User: The target is the von Hippel-Lindau disease tumour suppressor beta domain-containing protein from Pseudomonadaceae.

Target sequence: MKRAWCLALLMLASHPLLAATLHEAETKNLAYSISGEQTTVITFINHSRATRKLYWLNYEGQRVLYKELRAGQRQRFDTYLTHPWLVTDADDNALTIYYPDSEARVVELR

Starting minibinder: MKLKKYKVEAAGESMEFSIDPEDELSEETIQNMKELFKFLFPLFKKKYPNSSDEELSEKILSVIQGALEAAKEGDDYTGGHDGELRVTITQIN

The predicted pose of the binder on its target:
Amino acid sequence: MKRAWCLALLMLASHPLLAATLHEAETKNLAYSISGEQTTVITFINHSRATRKLYWLNYEGQRVLYKELRAGQRQRFDTYLTHPWLVTDADDNALTIYYPDSEARVVELR
Amino acid sequence: MKLKKYKVEAAGESMEFSIDPEDELSEETIQNMKELFKFLFPLFKKKYPNSSDEELSEKILSVIQGALEAAKEGDDYTGGHDGELRVTITQIN
């Protein structure tokens, strides 16, 4: 009986947790690029020991993969002020959405 | 002279080139940036057929400047989004 409960808990813990999580702003349709003229720079530096995935959130709020950033890698994007970028873990679970600044921005991922 | 090697990719085409990001005015770096410009120009002209050659040159030089600035910091580079020509430049080990 107790072994069956442990197995059931393991199965429950593994099954629904494999689905990639969305950021709250993604589920509310609040995170999308707006066409604009102001260019800028955002740079990501992966200081963590895990791969981070860098997505551009397009004009419809859809994830467009631009880079799988391995531990220690650095990536510059020439982009626009009104364009959000989504960072996920290797399994596409949302971590954070970053907006560029009017001046070049460096984002250090931990 | 410390030449570093890179791969540029755009519109399904690629090219390797070498530059010294700390000596932009070296003869080899200038020549190799001219080759990069020649590689990008027809790809930009195809993407922006209604743009003048001067407008295309300005777009390309902006990309080259951003890529050089990225190379100085050891950053990989990407410019362009949907509706624009995406250009990626990565350092080759």
């Amino acid at each position: 009986m107790k072994r069956a409960w442990c197995l059931a808990l393991l199965m429950l813990a593994s099954h629904p947790l494999l689905a990639a999580t969305l950021h709250e702003a993604e589920t509310k349709n609040l995170a999308y690029s707006i066409s604009g003229e102001q260019t800028t720079v955002i740079t990501f530096i992966n200081h963590s020991r895990a791969t981070r995935k860098l997505y551009w959130l397009n004009y419809e709020g859809q994830r467009v993969l631009y880079k799988e950033l391995r531990a220690g890698q650095r990536q510059r994007f020439d982009t626009y002020l009104t364009h959000p970028w989504l960072v996920t873990d290797a399994d596409d679970n949302a971590l954070t959405i970053y907006y560029p600044d009017s001046e070049a921005r460096v984002v250090e991922l931990r | 002279m410390k030449l570093k090697k890179y791969k540029v990719e755009a519109a399904g085409e690629s090219m390797e080139f070498s530059i010294d990001p700390e000596d932009e005015l070296s003869e080899e770096t200038i020549q190799n940036m001219k080759e990069l410009f020649k590689f990008l120009f027809p790809l930009f002209k195809k993407k922006y057929p209604n743009s003048s050659d001067e407008e295309l040159s300005e777009k390309i030089l902006s990309v080259i400047q951003g890529a050089l600035e990225a190379a100085k910091e050891g950053d990989d580079y990407t410019g362009g989004h949907d509706g624009e020509l995406r250009v990626t430049i990565t350092q080759i080990n």

Reply: Every structure and binding outcome here is a computed prediction, not a measurement.

User: The binder's Glu84 rests against and hydrogen-bonds to target Tyr80. Is glutamate 84 to proline predicted to strengthen or weaken binding?

Reply: Predicted to weaken it sharply, leaving no reliable pose. Proline cannot make that hydrogen bond and may distort the loop.

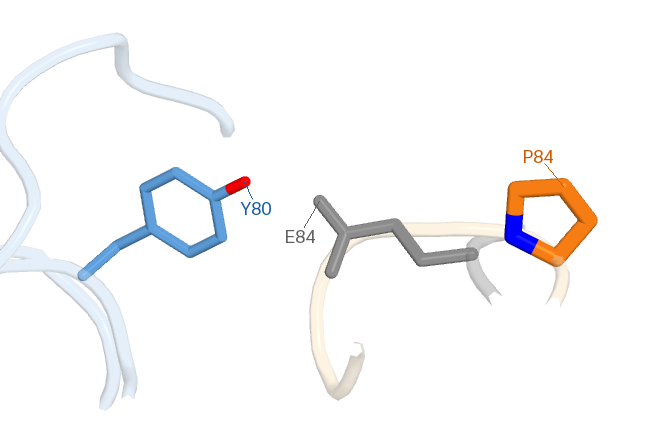
Glutamate 84 to proline, overlaid on the earlier pose, with the old side chain gray, the new one orange and target Tyr80 blue. Only one of the repeated predictions is pictured each time, with dashes for its possible hydrogen bonds; some don't hold up in repeat predictions, and the text doesn't count them.

User: In that loop, Asp82 touches target Trp56. Aspartate 82 to glutamate: good idea or bad?

Reply: Bad idea; predicted binding drops steeply, with no dependable placement. The charge is unchanged, so the extra length may be the trouble.

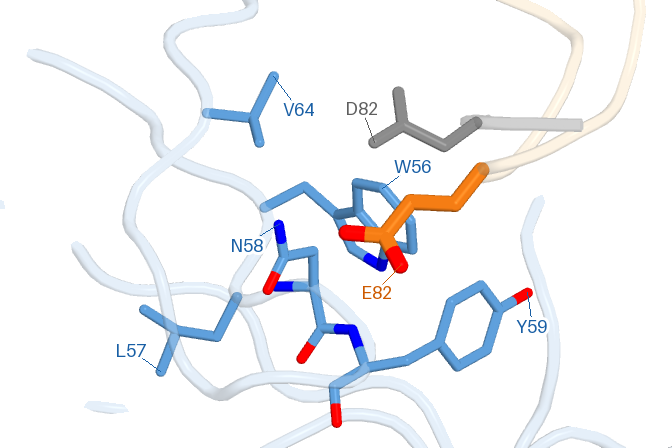
Aspartate 82 to glutamate, overlaid near target Trp56, Asn58 and Tyr59.

User: Binder Asp75 and Asp76 form salt bridges with target Arg74 and Lys67, respectively, and binder Thr78 touches target Tyr66 and Phe77. Should aspartate 75 to asparagine, aspartate 76 to tryptophan and threonine 78 to serine go into affinity maturation?

Reply: No; together they seem to undermine predicted binding badly, and the pose is uncertain. Binder residues 76 and 78 pair backbone to backbone with a target strand, and the changes may disturb that pairing.

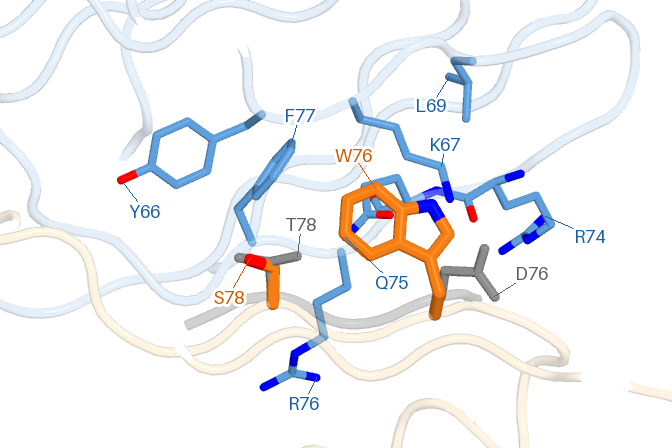
Threonine 78 to serine and aspartate 76 to tryptophan, overlaid near target Tyr66, Lys67 and Phe77.

User: Assess glutamate 69 to glutamine, glutamate 73 to phenylalanine, tyrosine 77 to histidine and glycine 80 to methionine. The originals contact target Arg76, Arg74, Asp78 and Tyr66, respectively.

Reply: This candidate is expected to lose much affinity, and no trustworthy complex emerges. No single change can be blamed.

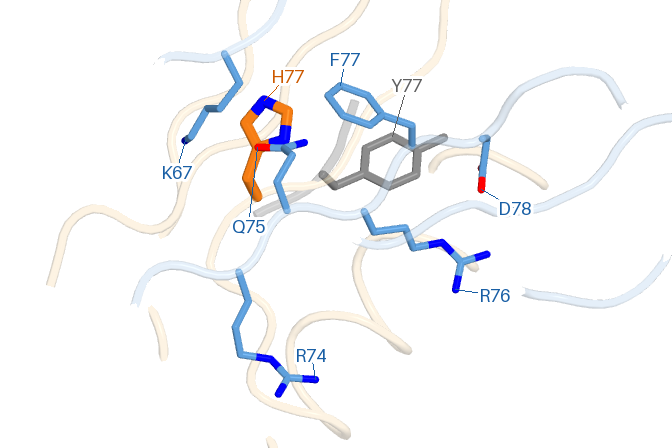
Tyrosine 77 to histidine, overlaid near target Arg76 and Asp78.

User: Binder Glu73 and Asp75 engage target Arg74, while binder Tyr77 lies against target Arg76 and Asp78. Do glutamate 73 to aspartate, aspartate 75 to serine and tyrosine 77 to methionine strengthen or weaken binding?

Reply: They are predicted to weaken it greatly, with the placement unresolved. Losing tyrosine's hydrogen bond to target Asp78 might contribute.

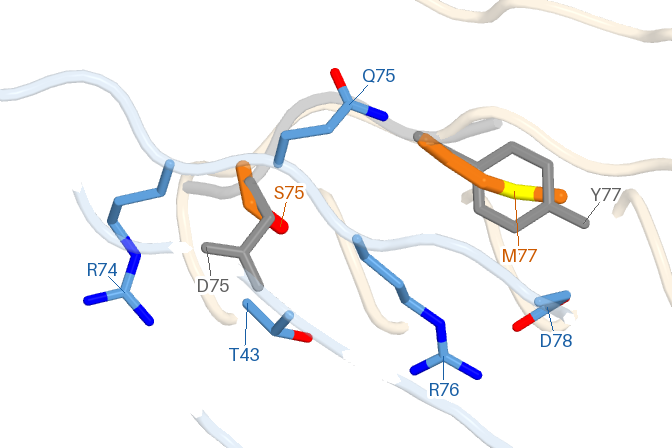
Tyrosine 77 to methionine and aspartate 75 to serine, overlaid near target Arg74, Arg76 and Asp78.

User: Aspartate 82 to asparagine, at the contact with target Trp56: good idea or bad?

Reply: Bad idea; modelled binding plunges and the pose is unreliable. Asparagine keeps the size and glutamate keeps the charge, so this position probably needs both.

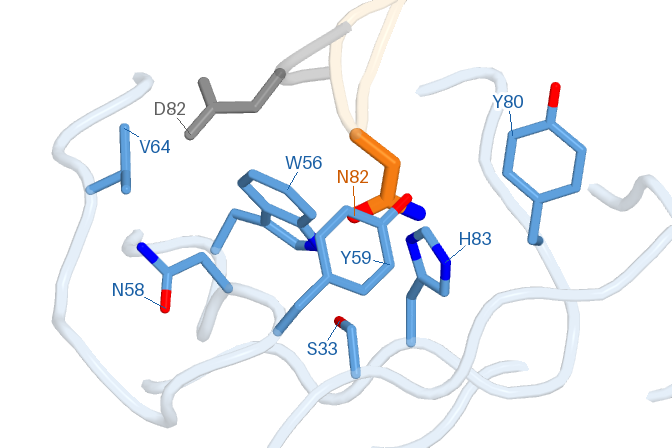
Aspartate 82 to asparagine, overlaid near target Trp56, Asn58 and Tyr59.

User: Should glycine 66 to histidine, threonine 78 to glutamine, glycine 80 to phenylalanine and aspartate 82 to leucine go forward? The binder's helical Gly66 grazes target Arg76 and Asp78, its Thr78 and Gly80 meet target Tyr66, and its Asp82 meets target Trp56.

Reply: No; predicted binding suffers severely, with no convincing pose. The larger side chains may crowd the interface.

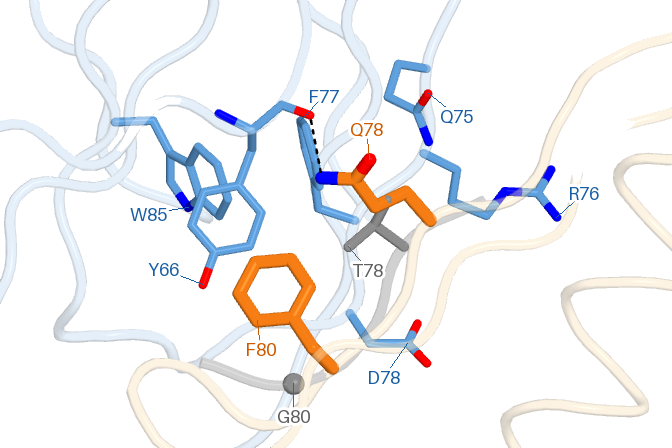
Threonine 78 to glutamine and glycine 80 to phenylalanine, near target Tyr66, Phe77 and Trp85.

User: Assess glutamate 73 to aspartate alone. This helix residue makes a backbone hydrogen bond with target Arg74.

Reply: A large affinity loss is expected, again without a settled pose, so the starting sequence remains the working design. A backbone bond doesn't explain this sensitivity, but the change could account for the earlier loss in the candidate containing it.

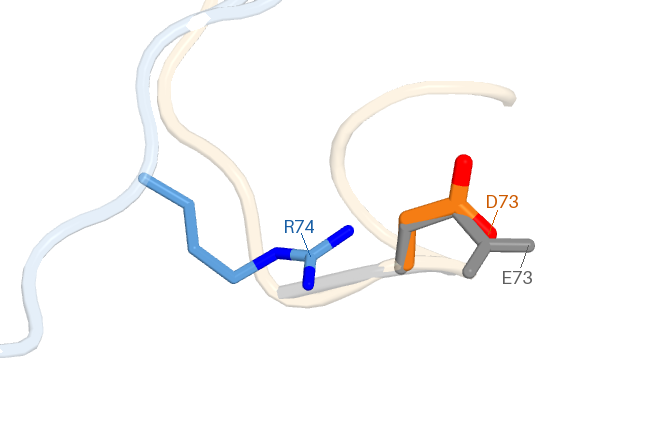
Glutamate 73 to aspartate, overlaid near target Arg74.

User: Do aspartate 76 to leucine, tyrosine 77 to arginine, histidine 81 to methionine and arginine 86 to glutamate strengthen or weaken binding? The originals' target partners include Lys67, Arg76, Trp56 and Tyr66, respectively.

Reply: They are predicted to weaken it drastically, and the complex is uncertain. Removing a salt bridge and putting positive charge beside target Arg76 are plausible causes.

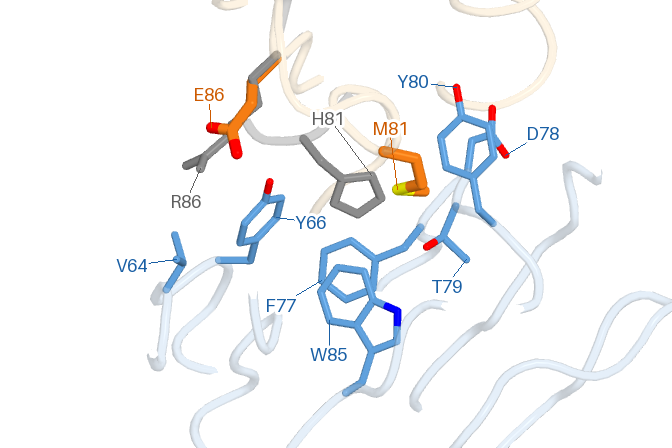
Histidine 81 to methionine and arginine 86 to glutamate, overlaid near target Tyr66, Thr79 and Trp85.

User: The binder's loop residue Asp75 leans on target Arg74 and pairs with its charge. Aspartate 75 to alanine: good idea or bad?

Reply: Good idea; predicted affinity rises, and the working design takes it. Ala75 touches target Arg74 and Gln75, while binder Glu73 replaces Glu69 in a salt bridge to target Arg76. A small neutral residue may let this acidic stretch settle better.

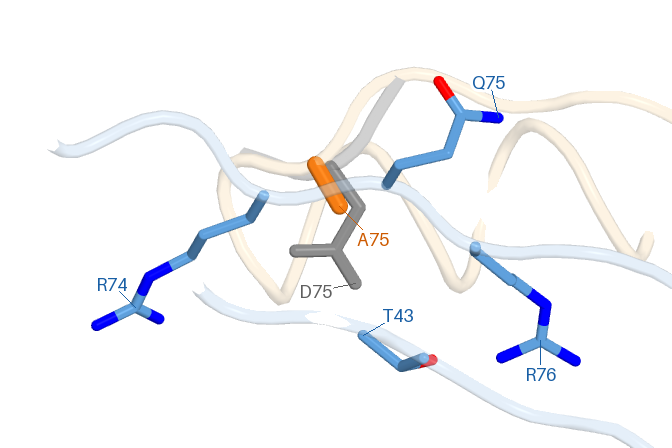
Aspartate 75 to alanine, near target Arg74, Gln75 and Arg76.

User: Binder His81 sits among target Trp56, Tyr80 and Trp85, hydrogen-bonding to target Tyr66 and Thr79. Should histidine 81 to glutamine go forward?

Reply: Yes; it seems to boost predicted binding and is kept. Gln81 retains the Trp56 contact and the Thr79 hydrogen bond but loses the rest, so contacts don't explain the gain.

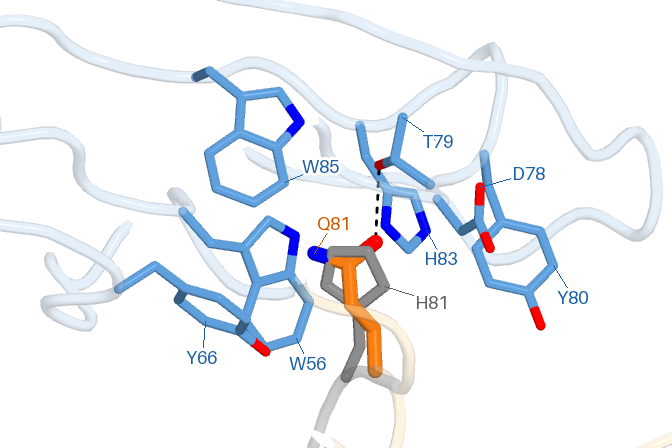
Histidine 81 to glutamine, near target Trp56, Tyr66 and Thr79.

User: Assess glutamate 22 to asparagine, glycine 79 to alanine and threonine 90 to aspartate. Binder Glu22 has no lasting target contact, while the strand residues Gly79 and Thr90 just brush target Asp78 and Lys67, respectively.

Reply: This candidate is expected to gain affinity, and all three changes carry forward. Binder Ala79 rests on target Asp78, Asp90 forms a salt bridge with target Lys67, and Asn22 stays unengaged. Either new contact could help, though neither is tested alone.

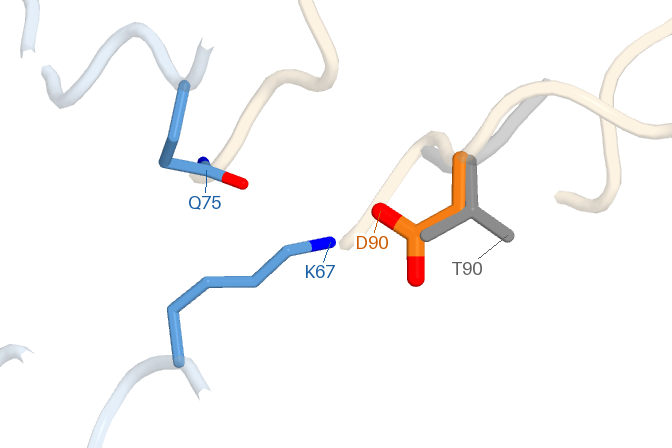
Threonine 90 to aspartate, near target Lys67 and Gln75.

User: Do glutamate 54 to serine, leucine 61 to lysine and glutamine 65 to arginine in the second helix, plus threonine 88 to aspartate in the fourth strand, strengthen or weaken binding? None of the originals consistently touches the target.

Reply: They are predicted to strengthen it and join the working design. The new residues make no steady contact either, but binder Gln81 gains a hydrogen bond to the backbone of target Asp78. The benefit is presumably indirect.

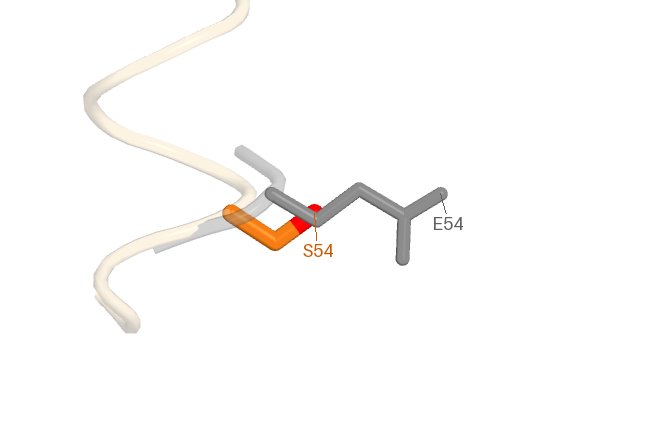
Glutamate 54 to serine, with no target residue close enough to draw.

User: Binder Gln81 now touches the target's Trp56 and Tyr66 and hydrogen-bonds to its Thr79, His83 and Asp78 backbone. Glutamine 81 to histidine: good idea or bad?

Reply: Bad idea; computed binding drops, so glutamine stays. Histidine adds packing against target Tyr80, His83 and Trp85 but loses the Tyr66 contact and His83 hydrogen bond. Both comparisons suggest that a flexible amide suits this site better than a ring.

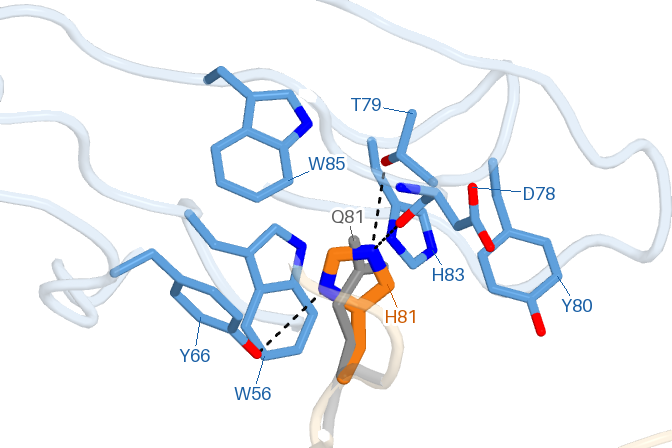
Glutamine 81 to histidine, near target Trp56, His83 and Trp85.

User: Binder Ala79 lies against target Asp78. Should alanine 79 to lysine go into affinity maturation?

Reply: Optional; predicted binding seems about the same, and the working design keeps alanine. Lysine touches Asp78 without forming a salt bridge, and binder Gln81 loses its bond to that residue's backbone. An opposite charge nearby apparently isn't enough.

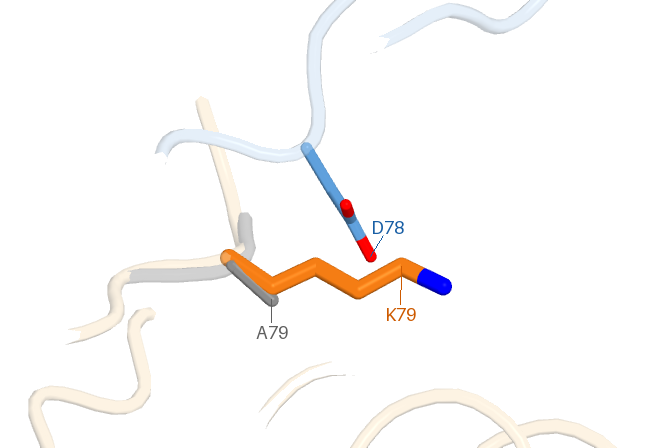
Alanine 79 to lysine, beside target Asp78.

User: Assess glutamate 13 to lysine, lysine 61 to phenylalanine and alanine 75 to aspartate. Only Ala75 steadily contacts the target, at Arg74 and Gln75.

Reply: This candidate is expected to lose a great deal of affinity and is dropped. Binder Asp75 regains its salt bridge to target Arg74 and Gln81 reaches target Trp85, but Glu73 loses its bridge to target Arg76. That mirrors the earlier alanine result and points to position 75, although the other changes, still without steady contacts, may contribute.

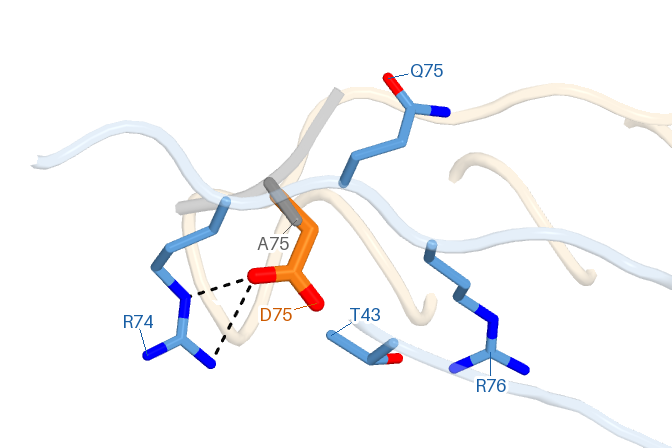
Alanine 75 to aspartate, near target Arg74, Gln75 and Arg76.

User: Which design comes out best, and what does this target want?

Reply: The working design is best, with far better predicted binding than the start. It carries Asn22, Ser54, Lys61, Arg65, Ala75, Ala79, Gln81, Asp88 and Asp90.

Its sequence: MKLKKYKVEAAGESMEFSIDPNDELSEETIQNMKELFKFLFPLFKKKYPNSSDSELSEKIKSVIRGALEAAKEGADYTAGQDGELRVDIDQIN

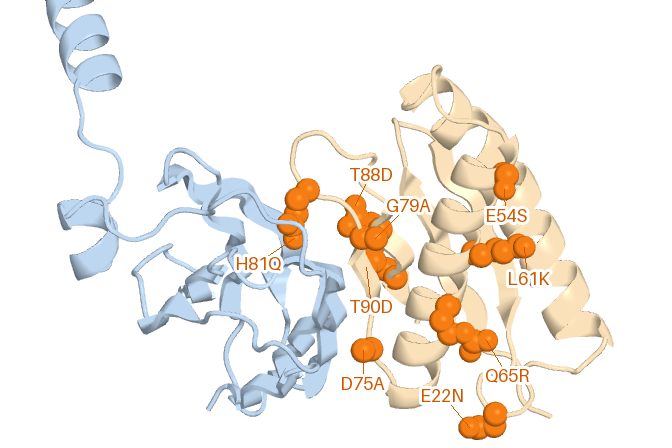
The final complex, with the target pale blue, the binder pale orange and side chains that differ from the start as orange spheres.

The predictions favor a binder strand, built on Asp76, Tyr77 and Thr78, that pairs with the backbone of target Arg74, Arg76 and Asp78. Around it they favor well-placed acids: binder Asp76 and Asp90 for target Lys67, and binder Glu73 for target Arg76. Binder position 75 does better with small, neutral alanine, even at the cost of a salt bridge, while position 79 accepts alanine or lysine.

In the following binder loop, they favor glutamine at 81 for hydrogen bonding and aspartate at 82 beside target Trp56. Binder Glu84 engages target Tyr80, and binder Gly80 and Arg86, never changed alone, hold target Tyr66. The predictions argue against shortening binder Glu73, restoring Asp75 or His81, lengthening or neutralizing Asp82, and placing proline at 84. From combined changes only, they also discourage bulky replacements at binder positions 76, 78 and 80.